Interviewer: The target is a Cupin 2 conserved barrel domain protein from Dethiosulfovibrio.

Target sequence: MKEYTGSLRDITLDDASGPTMEKRIVFSPKVHDWPGHVVRYFTIKAGTGNPLHCHEWPHWGLILKGEATAIVDDQTFELKEGGWFYIPPKVHHRFQAKEHCDFHFICMVPEEGDRLPPTLVE

Starting minibinder: MKRSYAELQKQSRRLMKFLEWQMKYEDDPEIKESARKKYDALAKVLASGDEKDRDKLDEVLLNAAKGLMA

Co-folded model of the target and the binder:
């Protein structure tokens, strides 16, 4: 079913969600005719983060709400509302949400990046 | 295309280290319990060390990584 408008928070949680990170598919080839890519809405619970990882596809991201520390290519950046990030293919990265607010962002990847597993980095 | 059993073992051990950190340092009981379940599932499949378990380990690892990776 196609809808012309909606709220990000009303989108059904994807089955790849967990207690520290929620995932919602906003646009994809199957959802609203978004060719070749997937647009995901993520939230990372305040005070939590994901492990350092890398993969063969890039990320294009937009920050909707909250703040996080990002590690990208061994450099540290502070992300906040209105910001963006680009993570090139194969580059090591992780996010750590600040303690006081969940970190909300849009993340766009090529279609294969939504299905394929990333590589954890030691 | 398919990750080798050796690569899956390595990735599983790395994820288990992260899960152990969550069990030790996270305050939220739901997060800790989720981490414990994932850790135990990986440990169970890894116990054999048998390459015949490659496909099972791959499946368990993919499920354990859900909710932790963008």
């Amino acid at each position: 079913m196609k809808e012309y408008t909606g709220s990000l928070r009303d989108i059904t949680l994807d089955d790849a969600s967990g207690p520290t990170m929620e995932k919602r598919i906003v646009f994809s080839p199957k959802v609203h005719d978004w060719p070749g890519h997937v647009v995901r809405y993520f939230t990372i619970k305040a005070g939590t983060g994901n492990p350092l990882h890398c993969h063969e596809w890039p990320h294009w991201g937009l920050i909707l709400k909250g703040e996080a520390t990002a590690i990208v290519d061994d450099q540290t950046f502070e992300l906040k509302e209105g910001g963006w990030f680009y993570i090139p293919p194969k580059v090591h990265h992780r996010f750590q949400a600040k303690e006081h607010c969940d970190f909300h962002f849009i993340c766009m990847v090529p279609e294969e990046g939504d299905r394929l597993p990333p590589t954890l980095v030691e | 295309m398919k990750r080798s059993y050796a690569e899956l073992q390595k990735q599983s051990r790395r994820l288990m280290k992260f899960l152990e950190w969550q069990m030790k340092y996270e305050d939220d009981p739901e997060i800790k319990e989720s981490a414990r379940k994932k850790y135990d599932a990986l440990a169970k499949v890894l116990a054999s060390g048998d390459e015949k378990d490659r496909d099972k380990l791959d499946e368990v690892l993919l499920n354990a990584a859900k909710g932790l990776m963008a």

Designer: All structures and binding outcomes here are computed, with no experimental measurement behind them.

Interviewer: The starting binder is the reference for the first trial. True or false: R14H+D28M is predicted to bind less tightly.

Designer: True, by a large predicted margin, so neither substitution stays. In helix 1, H14 keeps the arginine's hydrogen bond to the backbone of target L120 but stops touching V121. The loop residue M28 exchanges a salt bridge with target K45 for plain packing, and binder G67 loses its hydrogen bond to target T20. Any of these might contribute.

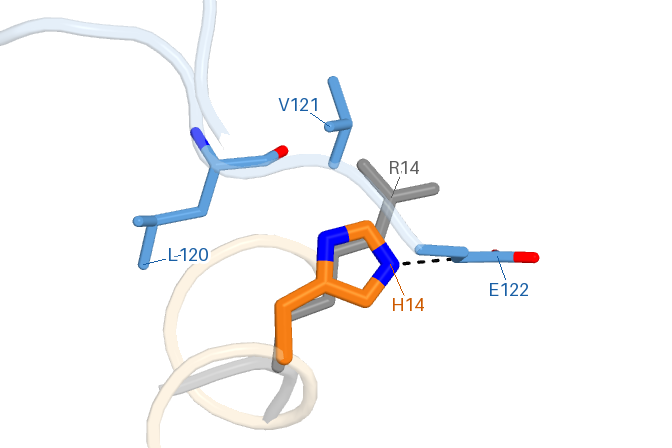
R14H beside target L120, V121 and E122, with the old side chain gray, the new one orange and target residues blue. Dashes in these pictures mark polar contacts in a single prediction; the text goes by what most predictions agree on, which may be fewer bonds.

Interviewer: What would you expect from F18I+Q22Y?

Designer: Expect much weaker binding. In the reference, F18 in helix 1 rests against target N50 and P51, while Q22 only grazes target T20. The variant cannot be placed reliably on the target, so its contacts are unknown and the cause stays open.

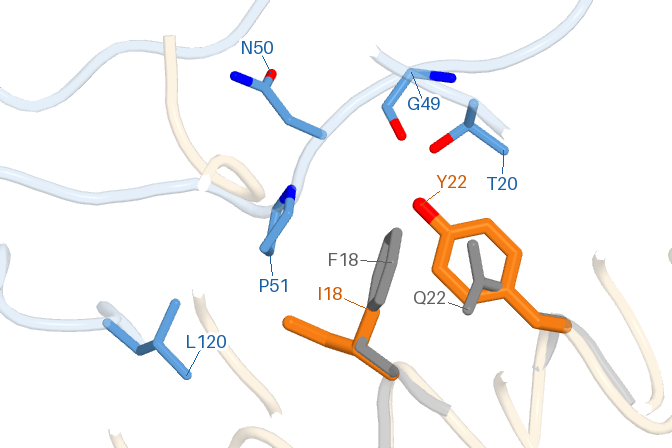
F18I+Q22Y laid onto the reference pose, near target T20, N50 and P51.

Interviewer: Is predicted binding worse or better with K17F+M69I?

Designer: Far worse, the prediction says. Position 17 has no lasting contact with either side chain, and I69, in the binder's tail, meets target P51, H53, P118 and L120 just as methionine does. The contacts don't explain the drop.

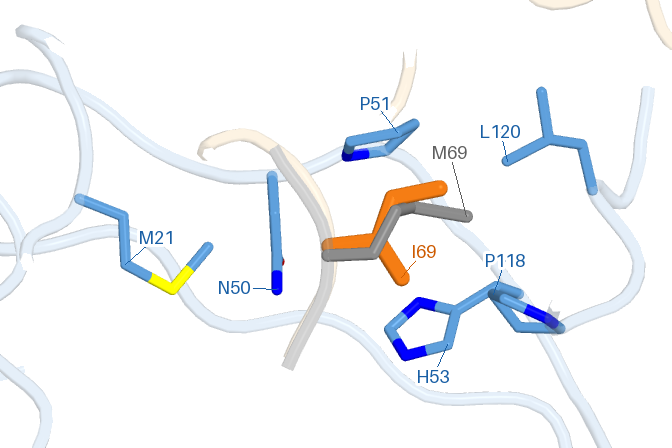
M69I among target P51, H53, P118 and L120.

Interviewer: Is E26Y+S34D worth synthesizing for tighter binding?

Designer: Likely yes: predicted binding improves, and this becomes the reference. The loop residue E26 only skims target G47 and T48, whereas Y26 settles against T48, perhaps because a ring offers more packing surface. In helix 2, D34 touches target P19 as serine did. The gain comes despite binder G67 losing its hydrogen bond to target T20, and I can't divide the credit between the substitutions.

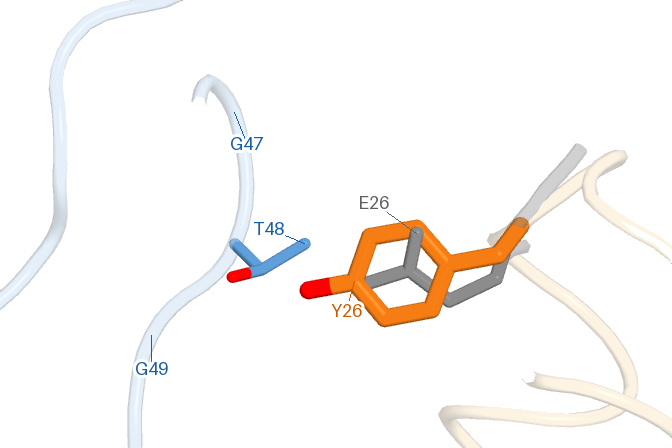
E26Y beside target G47, T48 and G49.

Interviewer: Does L15A+F18I hold on more tightly than this new reference?

Designer: Seemingly not; its modelled grip loosens. Shortening L15 in helix 1 nearly removes its contact with target L120. I18 reaches L120 and keeps P51, but loses N50. The binder's tail gains contacts with target M21, P51 and H59, apparently too little to offset the smaller hydrophobic side chains.

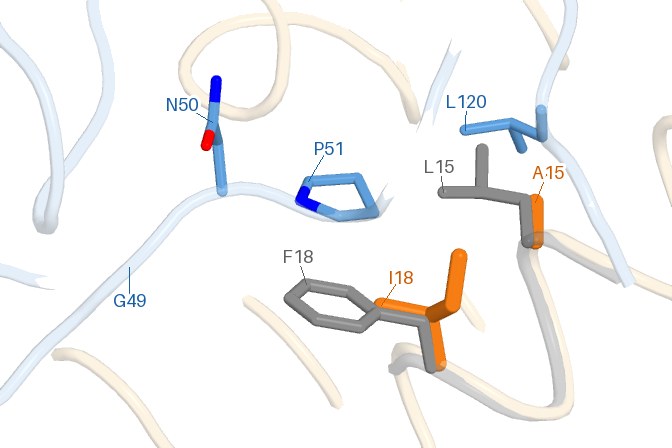
L15A+F18I near target N50, P51 and L120.

Interviewer: True or false: E30Q+L62F is expected to bind less tightly.

Designer: False; predicted binding is roughly equal, and the reference stands. In helix 3, F62 lies against target P117, which leucine hardly reaches, while Q30 in helix 2 draws back from target P19. These shifts may cancel, or both may matter little.

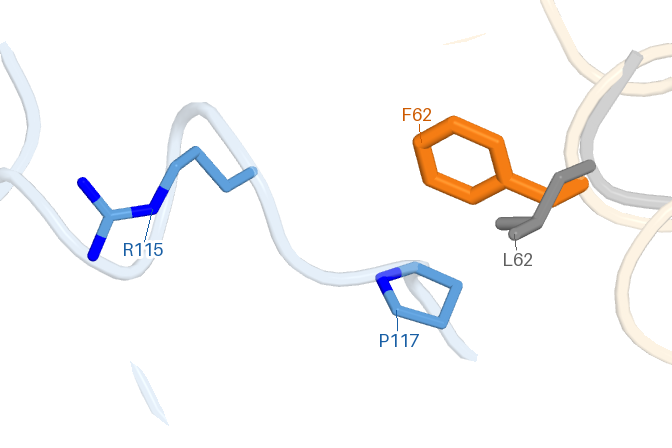
L62F near target R115 and P117.

Interviewer: What should I expect of Q11E+E30V?

Designer: Weaker binding is predicted. Q11 in helix 1 sits against target T119 and L120 and hydrogen-bonds to the L120 backbone. Glutamate keeps that bond and the T119 contact but loses the packing with L120. V30 also eases away from target P19, so both sites give something up.

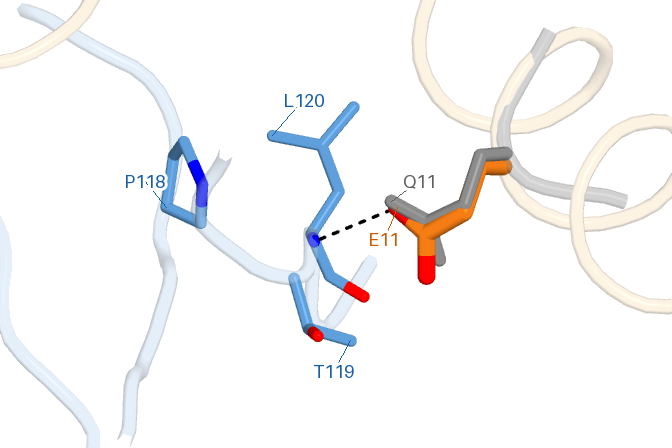
Q11E beside target P118, T119 and L120.

Interviewer: Worse or better with F18L+L62V?

Designer: Worse, as modelled. L18 retains target P51 but not N50, suggesting that leucine covers less of this loop than a flat ring does. V62 gives up the faint touch on target P117, and binder I31 comes away from target K45.

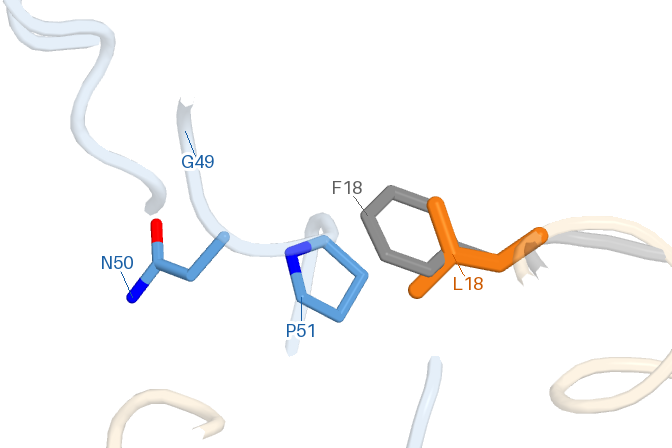
F18L beside target G49, N50 and P51.

Interviewer: Would Q11W+L68V be worth making?

Designer: No, it is predicted to bind far worse. W11 touches target T119 but loses both the packing and the hydrogen bond with L120. Binder L15 loses L120 too, so the bulky ring may disturb the fit around it. In the tail, V68 remains as marginal a contact as leucine.

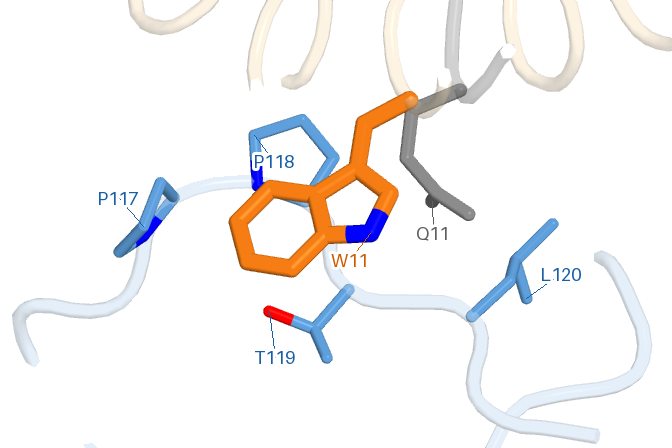
Q11W near target P117, P118, T119 and L120.

Interviewer: Does Q11S+L62F grip more tightly?

Designer: Seemingly not; the predicted grip is much looser. S11 still touches target L120 but loses its hydrogen bond and the T119 contact. F62 again meets target P117, and binder R3 and L68 gain hydrogen bonds to target P118 and N50, respectively. Since L62F was tolerated alongside E30Q, the short serine is the likelier cause.

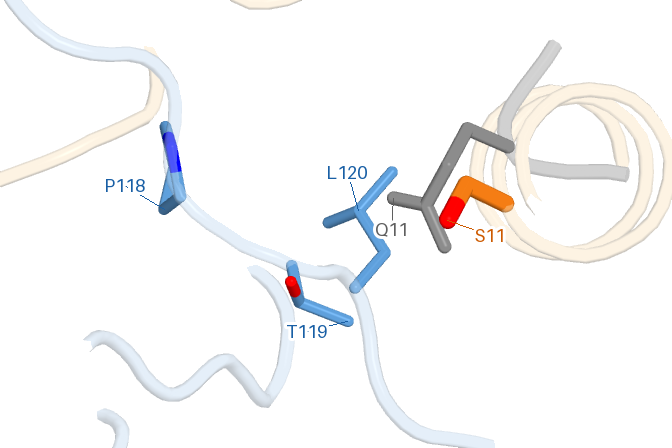
Q11S beside target P118, T119 and L120.

Interviewer: True or false: F18L+L68K is predicted to bind less tightly.

Designer: True, and the predicted loss is large. L18 again keeps target P51 without N50, while K68 merely brushes target M21, N50 and P51. A charge may be unwelcome beside methionine and proline, but the contacts don't account for the size of the drop.

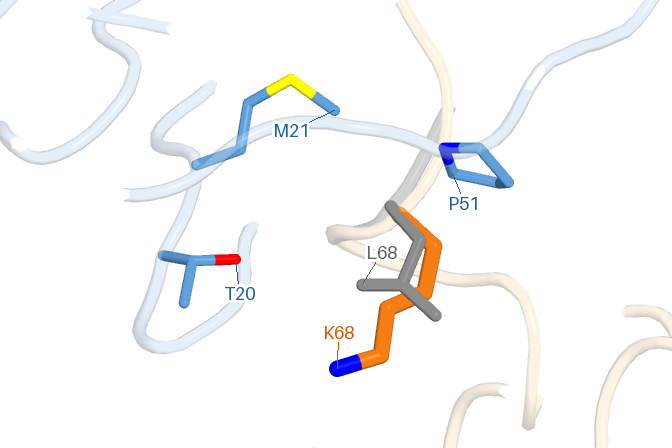
L68K near target T20, M21 and P51.

Interviewer: What would you expect with Q22R+L68E?

Designer: Expect weaker binding, despite added contacts. Where Q22 scarcely meets target T20, arginine presses against it and hydrogen-bonds to both T20 and the G49 backbone. E68 comes closer to target P51 than leucine does. The cost of shedding water from charged groups could outweigh those gains, though that is an inference.

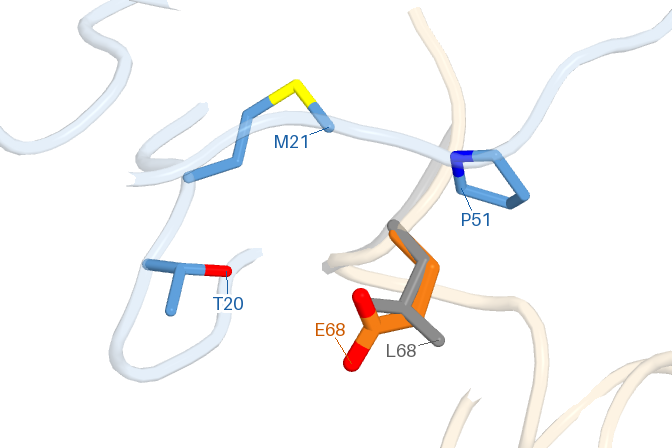
L68E near target T20, M21 and P51.

Interviewer: Is modelled binding worse or better with Y25A+G67D?

Designer: Neither; it is predicted to stay about level, so the reference remains. Position 25 has no stable target contact either way. D67 keeps glycine's backbone hydrogen bond with target A16 and adds packing with S17 and G18. In exchange, binder K66 swaps its salt bridge with target D15 for a bond to that residue's backbone, and binder M69 loses target P51 and H53.

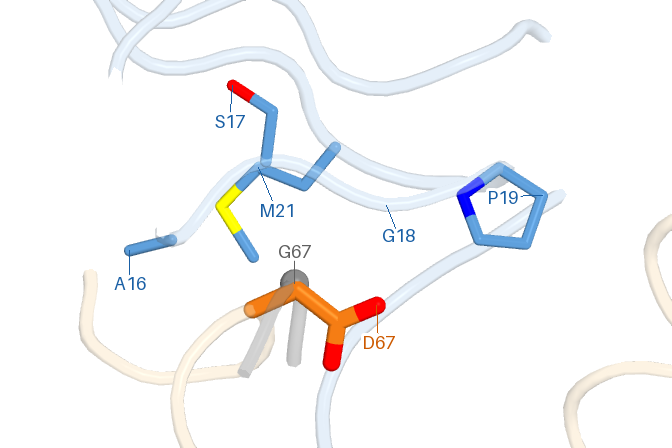
G67D beside target A16, S17 and G18.

Interviewer: Is R3S+A70T worth synthesizing?

Designer: No, its predicted binding is weaker. S3 loses the arginine's contact with target P117. At the binder's other end, T70 keeps alanine's backbone hydrogen bond to target R40 and its packing with F42 and F105, adding M21 and F95. Either the lost arginine outweighs this, or threonine fits that hydrophobic site less comfortably.

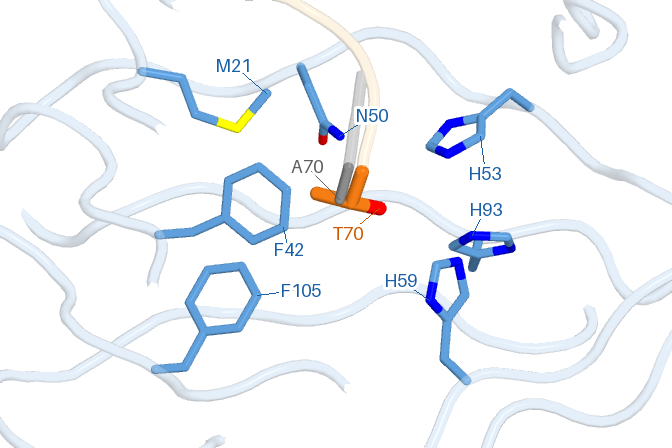
A70T among target M21, F42, H59 and F105.

Interviewer: Does R14Y+L62Y hold the target more tightly?

Designer: Seemingly not; the modelled grip stays similar, and the pair is dropped. Y14 still lies against target L120 and E122 but lacks the hydrogen bond to L120. Y62 trades a faint touch on target P117 for a hydrogen bond to the R115 backbone, and binder K17 gains a salt bridge with target E122. These may compensate.

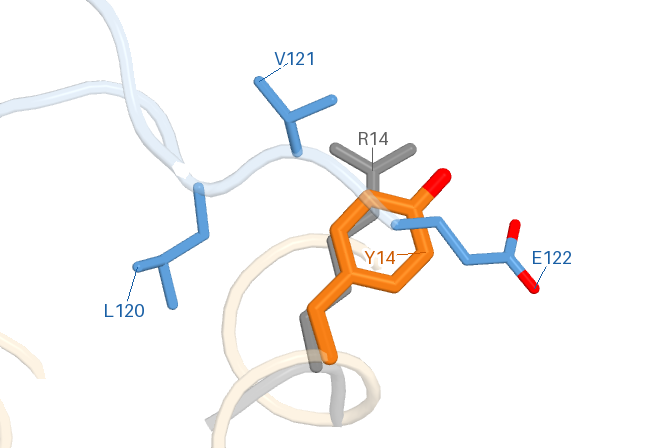
R14Y beside target L120, V121 and E122.

Interviewer: True or false: F18V+D34W is expected to bind less tightly.

Designer: True, according to the prediction. V18 keeps target P51 and loses N50, a now familiar pattern. W34 finds no partner beyond target P19, which aspartate already touches, and binder A70 loses target F42.

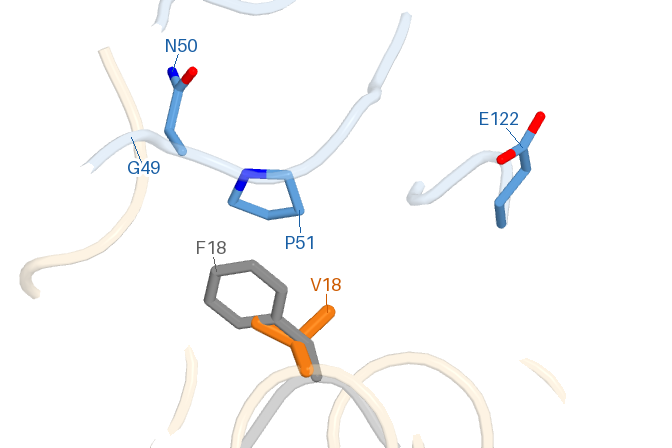
F18V near target G49, N50 and P51.

Interviewer: What would you expect from R3K+F18H?

Designer: Much weaker binding is expected. K3 replaces the arginine's packing against target P117 with a hydrogen bond to T119. H18 touches target P51 but misses N50, so a smaller, more polar ring seems a poor stand-in for phenylalanine. Binder I31 also loses target K45.

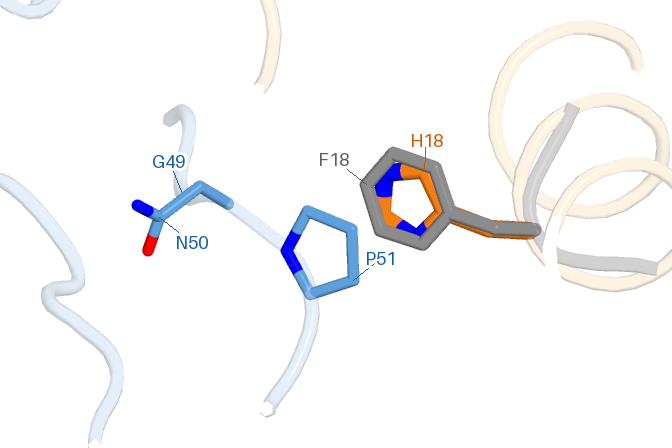
F18H beside target G49, N50 and P51.

Interviewer: Worse or better with D28Y+A65L?

Designer: Better in the prediction, making this the reference. Y28 gives up the salt bridge with target K45, but lies against K45 and T48 and hydrogen-bonds to the A46 backbone. In helix 3, L65 reaches target L120, where alanine makes no lasting contact. Binder Q22 and Y26 also gain hydrogen bonds, to target T20 and the G49 backbone, respectively. Both larger side chains plausibly fill unused space, though neither is tested alone.

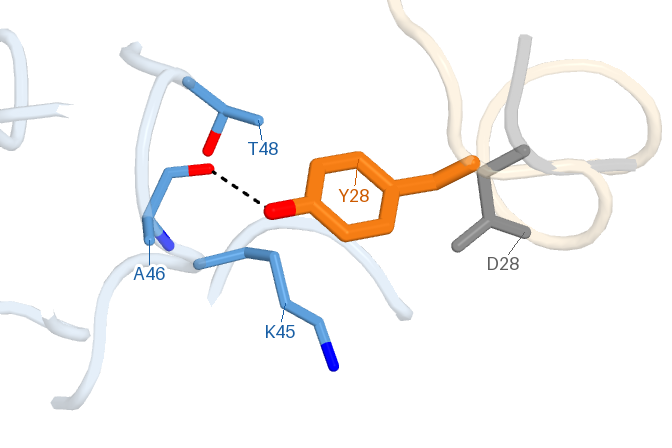
D28Y beside target K45, A46 and T48.

Interviewer: Is R3V+Q11M worth making on that background?

Designer: No, it is expected to bind worse. V3 loses target P117. M11 keeps target T119 but neither packs with L120 nor hydrogen-bonds to it, consistent with methionine lacking glutamine's amide.

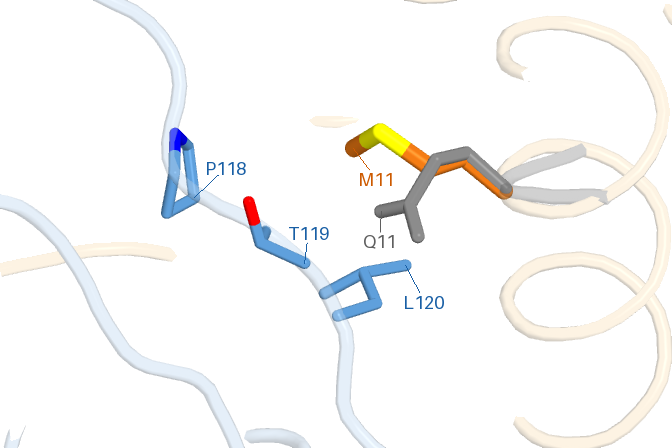
Q11M beside target P118, T119 and L120.

Interviewer: Which design comes out best overall?

Designer: The one carrying E26Y+S34D+D28Y+A65L. It has a confidently modelled interface and is predicted to bind far better than the start.

Final sequence: MKRSYAELQKQSRRLMKFLEWQMKYYDYPEIKEDARKKYDALAKVLASGDEKDRDKLDEVLLNALKGLMA

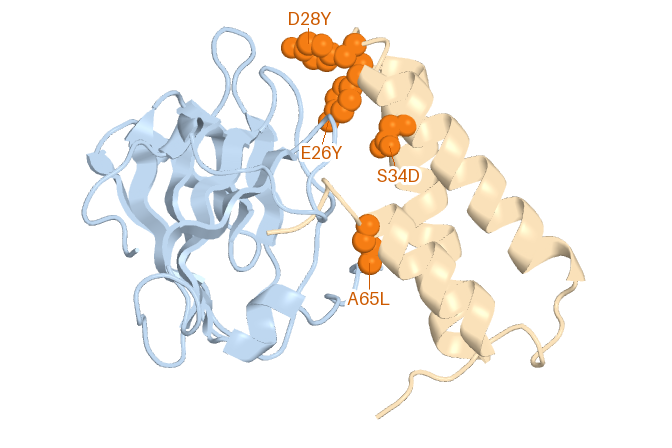
The final complex, with the target pale blue, the binder pale orange and side chains that differ from the start as orange spheres.

Interviewer: What does this target want from a binder?

Designer: The predictions favor broad packing against its loops, supported by hydrogen bonds to their backbones. Around target P117 to E122, that means binder Q11 for both packing and hydrogen bonding, hydrophobic L15 and L65 against target L120, and the long R3 against target P117. Positions 14 and 62 look more adaptable, accepting tyrosines together.

Along target K45 to P51, they favor aromatic rings: phenylalanine at binder position 18, and tyrosines at 26 and 28, which pack and hydrogen-bond. Binder E30, I31 and D34 cover target P19. In the tail, they favor keeping L68, M69 and the small A70, which reaches the target's strands at R40, F42 and F105.

They disfavor replacing binder R3, Q11 or F18, shrinking L15, or putting a charge at 68. Every substitution comes paired with another, so the repeated patterns at 11 and 18 are the firmest guide, and extra contacts alone do not ensure better predicted binding.